The binder covers a mostly helical patch on a SWIM-type domain-containing protein from Lichtheimia, where hydrophobic side chains lie among histidines and acidic residues. It is an 80-residue minibinder that sets its first helix against this surface, with two strands alongside.

Target sequence: MAEETHYALQLVDTLFEELAASKELTIEHAHRLHEVFETKLQESFYLIDNNAVERAICQAGRVIYRVSDACFQKDDRPNTWYTCFLDPRYCSCAEFRNATLCDRSTVMCRHILAVALVDALDLLSGQEPIDDEEFAEIMYRWTL

Starting binder: SRVRAGYRRIFSIALSGSPRALLRAARIIDRLEREGLAPLDDEEEIYEIKWNGKVQKRVSREFGEELMRQLAAEEAADAQ

Predicted starting complex, target first:
């Protein structure tokens, strides 16, 4: 149980280290990622393809991501953005919070997975500058 | 055209450049391999599966033709 979660985390870290080193997604990488993440991988690529992942950088050089689930919604609900970080891995979504509280075997929601892929493969062409006060406000709101 | 005995004919399957297209191909390839379609042998005709200008895998003609069929079927199922 805890030992299985540890091995899964090591496998994930190794895969992303390989992706970041090569900056290339191969069919072999896609297969290996699919063995771990299954449907979450499809959802993550869908998010990326729909431009649902945004990156912002503050003046101090810290990076924050936000991810929208709007492409999975079929009604006119308001667009919900989830805040994500990579070091440590975090997402403000309910799945991540539930995994942290109840079972740590699920370490990546589709939002964090999409962000990790964007970062490792350098898939975004731009980023939104934010000032350090805005970054601090996001972090403050997030902890409430 | 057959100029000399032993020449290999190489066909191409060019996947679209989206990561989703690569994943779709990877899933179908894995399924076809588990279902026992012949691996690449000393075939005179092969398919090269390419993504973003790079050869990802070489497969037999039978395998490549079935891959194209299933890719087209899944793309059609995703269309609105």
């Amino acid at each position: 149980m805890a030992e299985e979660t540890h091995y899964a985390l090591q496998l994930v870290d190794t895969l992303f280290e390989e992706l970041a080193a090569s900056k290339e997604l191969t069919i072999e990488h896609a297969h290996r990622l699919h063995e771990v993440f299954e449907t979450k991988l499809q959802e993550s690529f869908y998010l990326i393809d729909n431009n649902a992942v945004e990156r912002a950088i503050c003046q101090a050089g810290r990076v924050i991501y936000r991810v929208s689930d709007a492409c999975f919604q079929k009604d006119d609900r308001p667009n919900t953005w989830y805040t994500c970080f990579l070091d440590p891995r975090y997402c403000s979504c309910a799945e991540f919070r539930n995994a942290t509280l109840c079972d740590r075997s699920t370490v990546m929601c589709r939002h964090i997975l999409a962000v990790a892929l964007v970062d490792a493969l350098d898939l975004l062409s731009g980023q939104e500058p934010i000032d350090d006060e805005e970054f601090a406000e996001i972090m403050y709101r997030w902890t409430l | 055209s057959r100029v000399r005995a032993g020449y290999r004919r190489i066909f191409s399957i060019a996947l679209s450049g989206s990561p989703r297209a690569l994943l779709r191909a990877a899933r179908i390839i894995d399924r076809l391999e588990r279902e026992g379609l012949a691996p690449l042998d000393d075939e005179e005709e092969i398919y090269e599966i390419k993504w973003n200008g790079k050869v990802q895998k070489r497969v037999s003609r039978e395998f490549g033709e079935e891959l194209m069929r299933q890719l087209a079927a899944e793309e059609a199922a995703d269309a609105q």

All structures and binding effects here are computed, and none has been measured in a laboratory. Each round makes substitutions in the baseline, the best binder so far.

Problem: What do S18Y, in a loop, and E62K, in the second helix, do together?

Solution: They are predicted to improve binding, and both enter the baseline. Tyr18 only grazes the target's Asp49, as serine did, and position 62 has no lasting contact before or after. The contacts do not explain the gain, and neither substitution can take sole credit.

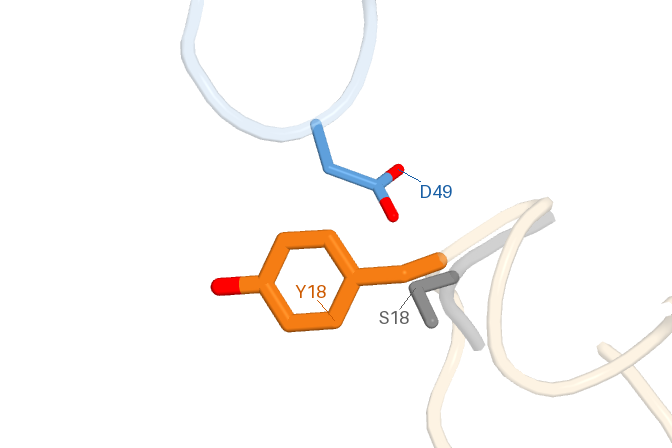
S18Y beside target Asp49, with the old side chain gray, the new one orange and the target blue. In every panel, a dashed line is a polar contact in that particular model; a bond that most other predictions lack is treated as absent in the text.

Problem: How does I10V, in the first strand, fare?

Solution: It comes out ahead in the prediction and is kept. Valine is one carbon smaller than isoleucine, but neither makes steady contact with the target, so the interface offers no explanation.

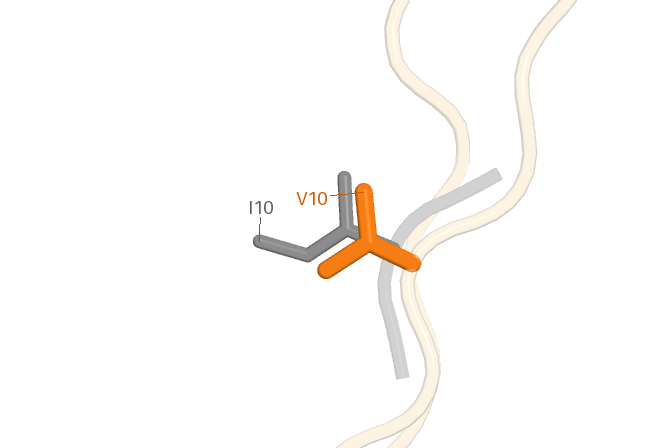
I10V, with no target residue near enough to draw.

Problem: What happens with L23W, in the first helix?

Solution: Predicted binding is reduced, so Leu23 stays. Leucine nestles among the target's Ala30, His34, Leu41, Gln42 and Phe45. Tryptophan adds a hydrogen bond to His34 but loses Ala30, which the binder's Ala26 picks up. The broad ring probably fits this pocket less well.

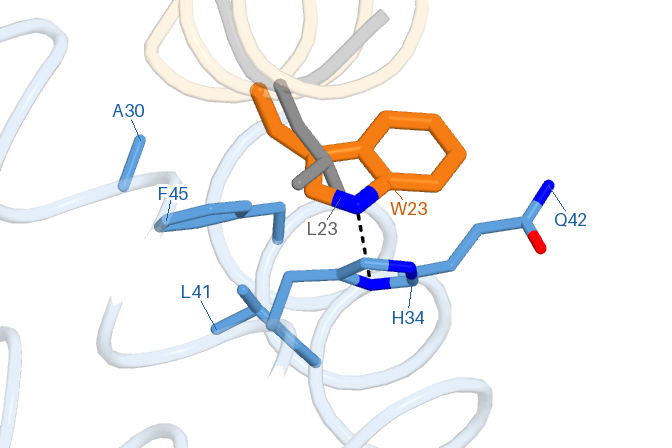
L23W among target Ala30, His34, Leu41, Gln42 and Phe45.

Problem: What if L23W is paired with R20M, a helical turn away?

Solution: The pair comes out behind in the prediction and is dropped. Trp23 behaves as before. The binder's Arg20 lay against target Phe45 and Tyr46 and formed a salt bridge with Asp49. Methionine keeps the aromatic contacts and adds Gln42, but has no charge for the bridge.

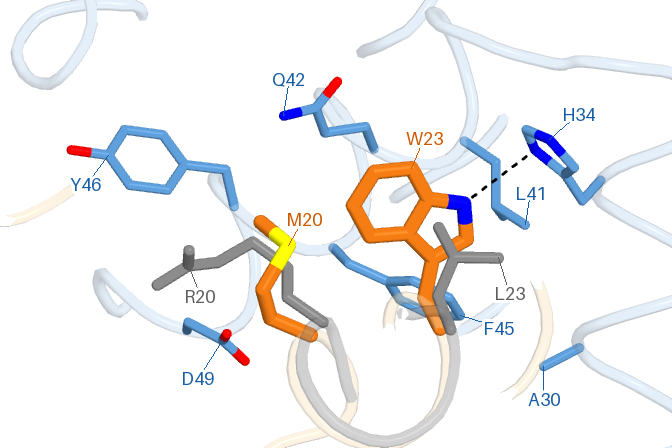
L23W and R20M with target residues including His34, Phe45, Tyr46 and Asp49.

Problem: How do Y18R and L23M compare with the baseline?

Solution: This design is expected to be a much weaker binder and is set aside. The substitutions alter the residue beside target Asp49 and the one in the pocket. No reliable bound arrangement emerges, so new contacts cannot be described or the blame divided.

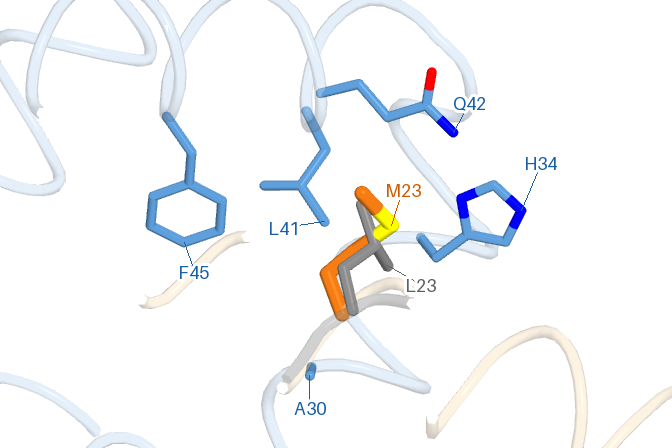
L23M with target Ala30, His34, Leu41, Gln42 and Phe45.

Problem: What follows from P19I and R20D, at the start of the first helix?

Solution: They are predicted to impair binding, and neither is kept. Pro19 touched target Leu25 and Phe45, and isoleucine trades Leu25 for Gln42. Asp20 merely brushes Gln42, losing arginine's packing and salt bridge, and its charge may be unwelcome near target Asp49. The binder's Leu22, Leu23 and Arg27 also lose touch with target Thr26, Phe45 and His34, respectively.

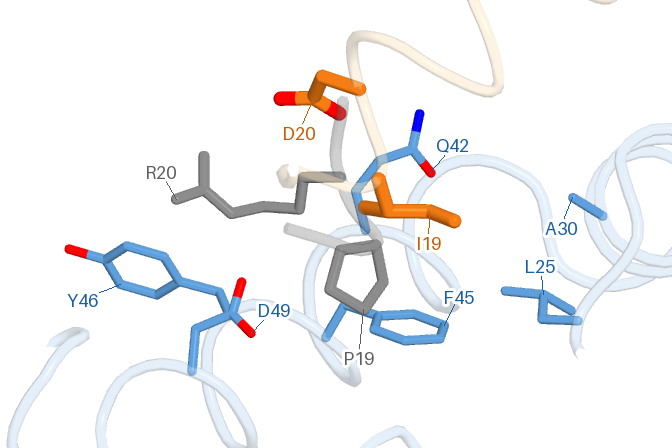
P19I and R20D with target residues including Leu25, Gln42, Phe45 and Asp49.

Problem: What about R20H with Q56V, in the third strand?

Solution: Predicted binding is sharply reduced, and the baseline stands. The binder cannot be placed with confidence. Its Gln56 had rested on target Ile27 and hydrogen-bonded to that residue's backbone, a bond valine's side chain cannot make. Histidine, shorter and mostly neutral, is unlikely to replace Arg20's salt bridge. Either loss could matter.

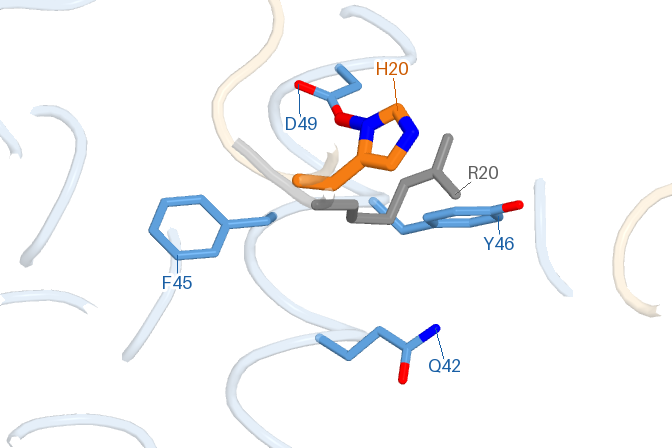
R20H near target Gln42, Phe45, Tyr46 and Asp49.

Problem: What does L23I, a swap between isomers, do?

Solution: It falls far behind in the prediction and is discarded. Isoleucine retains target Leu41 and Phe45 but loses Ala30, His34 and Gln42, although the binder's Ala26 now meets Ala30. Branching closer to the backbone seems to fill the pocket less completely, despite similar hydrophobicity.

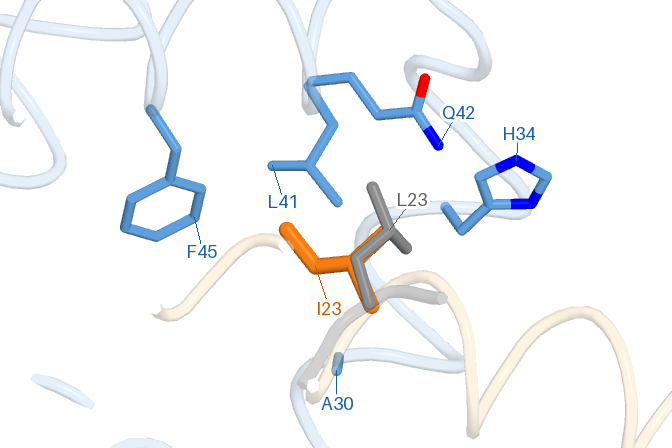
L23I among target Ala30, His34, Leu41, Gln42 and Phe45.

Problem: How does R20Q fare alone?

Solution: It is predicted to be harmful, so Arg20 remains. Glutamine only skims target Gln42, Phe45, Tyr46 and Asp49. This suggests that arginine's combination of length and positive charge suits a surface where aromatic rings adjoin an acid.

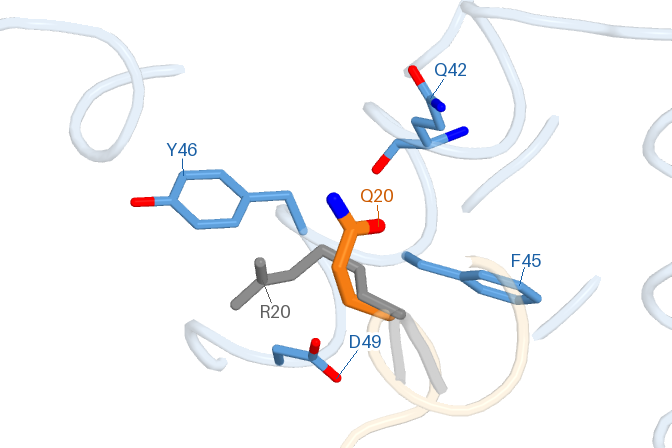
R20Q near target Gln42, Phe45, Tyr46 and Asp49.

Problem: What is the effect of Y18L, back in the loop?

Solution: The result is expected to be a weaker binder, and Tyr18 is retained. In the current baseline, tyrosine rests against target Asp49. Leucine does too, so the contacts leave the difference unexplained.

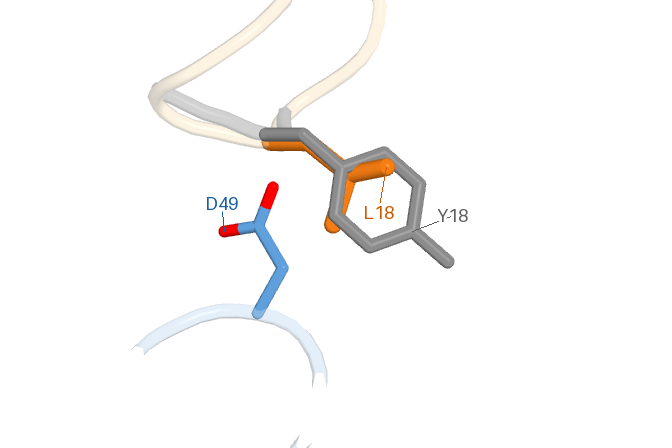
Y18L beside target Asp49.

Problem: Where do L15F, in a loop, and A26L, in the first helix, lead?

Solution: They are predicted to impair binding severely and are not adopted. Leu15 had no regular contact with the target, whereas Ala26 sat against its Ile27 and His31. A larger residue at 26 might crowd the helix away, but the modelled placement is too uncertain to tell, and Phe15 could contribute.

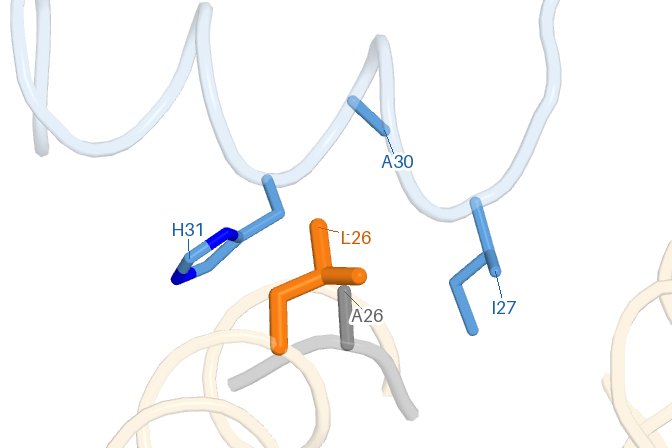
A26L with target Ile27, Ala30 and His31.

Problem: What do L23T and R27Y do on successive helical turns?

Solution: Predicted binding is reduced, leaving the baseline as it was. The smaller, more polar Thr23 keeps target Ala30, Leu41 and Phe45 but loses His34 and Gln42. Tyr27 preserves arginine's contact with His34 and adds Gln42. The binder's Ala26 exchanges target Ile27 for Ala30, and its Asp30 gains a hydrogen bond to target His31. These additions apparently fail to offset the losses.

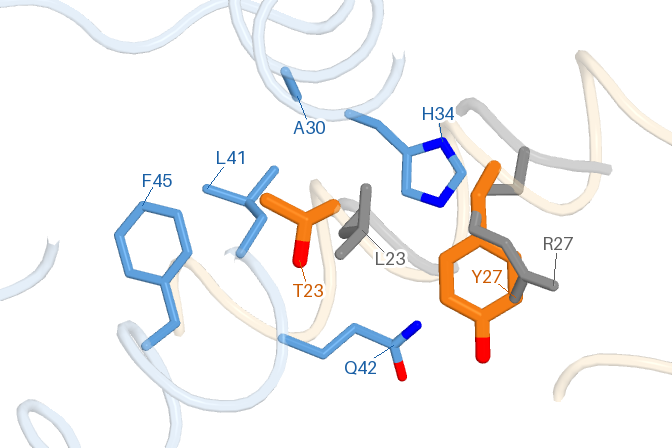
L23T and R27Y with target Ala30, His34, Leu41, Gln42 and Phe45.

Problem: How does the design respond to L23F?

Solution: It comes out far behind in the prediction, so leucine stays. No dependable model of the complex results. A rigid ring may suit the pocket poorly, though size alone cannot be the reason, since the larger tryptophan cost less.

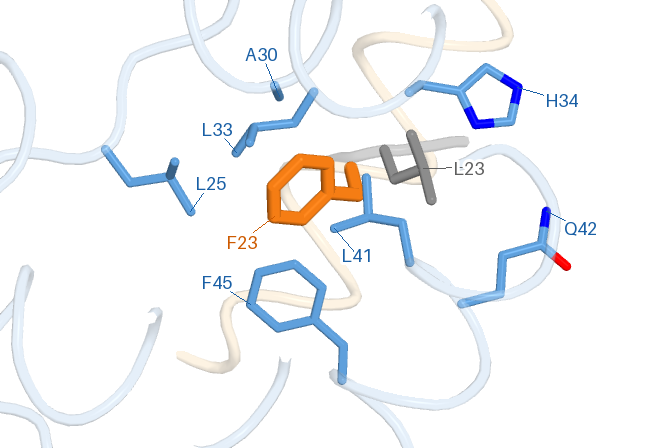
L23F with target residues including Ala30, Leu33, His34, Leu41 and Phe45.

Problem: What happens with P19E?

Solution: It is predicted to be very harmful and is dropped. The binder's position becomes uncertain. Proline lay against the target's nonpolar Leu25 and Phe45, and a negative charge is plausibly costly there, especially with target Asp49 nearby.

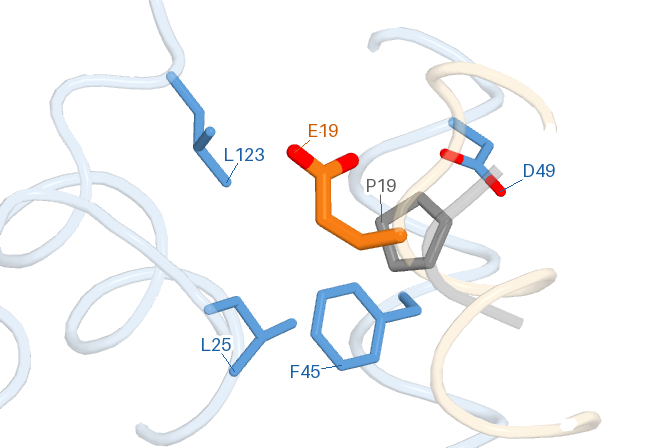
P19E near target Leu25, Phe45, Asp49 and Leu123.

Problem: What comes of combining L23E and Q56A?

Solution: Predicted binding is greatly reduced, and neither substitution is carried forward. With no trustworthy complex to inspect, the causes are inferred: glutamate would bring charge into a largely hydrophobic pocket, and alanine would give up the hydrogen bond to the backbone of target Ile27.

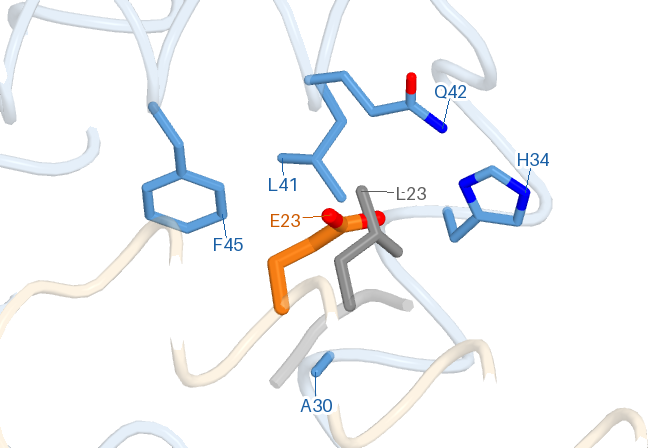
L23E with target Ala30, His34, Leu41, Gln42 and Phe45.

Problem: What happens with P19F?

Solution: This design is expected to be a much stronger binder and becomes the baseline. Phenylalanine keeps proline's contacts with target Leu25 and Phe45 and extends to Ile48, Leu121 and Leu123. Its backbone, which unlike proline's has an amide hydrogen, also hydrogen-bonds to target Asp49. Both the wider hydrophobic coverage and this bond probably contribute.

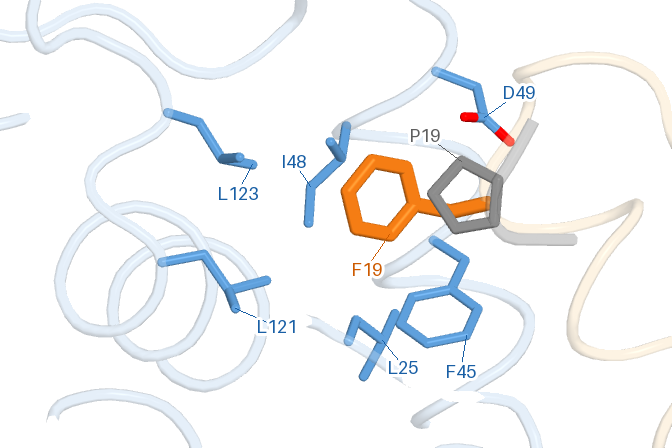
P19F among target Leu25, Phe45, Ile48, Asp49, Leu121 and Leu123.

The best design overall carries I10V, S18Y, P19F and E62K, and comes out far ahead of the starting binder in the prediction.

Final binder: SRVRAGYRRVFSIALSGYFRALLRAARIIDRLEREGLAPLDDEEEIYEIKWNGKVQKRVSRKFGEELMRQLAAEEAADAQ

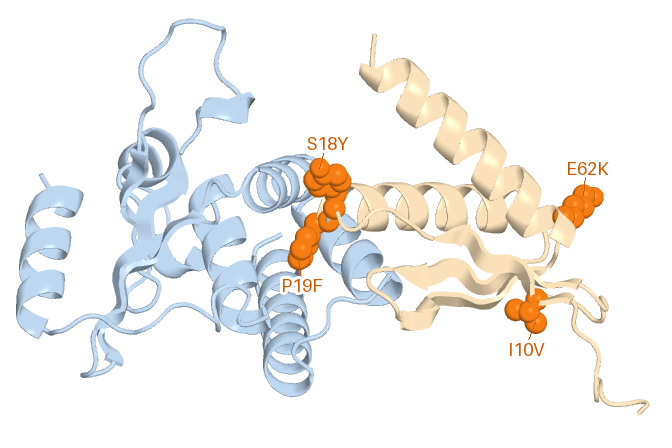
The final complex, with the target pale blue, the binder pale orange and side chains that differ from the start as orange spheres.

Against this target, the predictions favor two hydrophobic anchors on the binder's first helix. Phenylalanine at 19 covers the target patch running from Leu25 and Phe45 to Leu121 and Leu123. Leucine at 23 fits the pocket bounded by target Ala30, His34, Leu41, Gln42 and Phe45, and every design that replaces it falls behind.

Near target Asp49, they favor tyrosine at 18 and arginine at 20. In the final model, Arg20 lies against target Tyr46 and bonds to Asp49 through its own backbone, so the earlier salt bridge may not be essential. Around the anchors, the binder keeps hydrophobic Leu22 and Trp51 on target Leu25, small Ala26 and hydrogen-bonding Gln56 at target Ile27, Arg27 and Asp30 against the target's histidines, and Lys54 paired with target Glu24. None of these surrounding residues is tested alone.

The predictions argue against negative charge at 19, rings or branching near the backbone at 23, and giving up arginine at 20. They also suggest that an extra hydrogen bond is a poor trade for a side chain that already fits its pocket.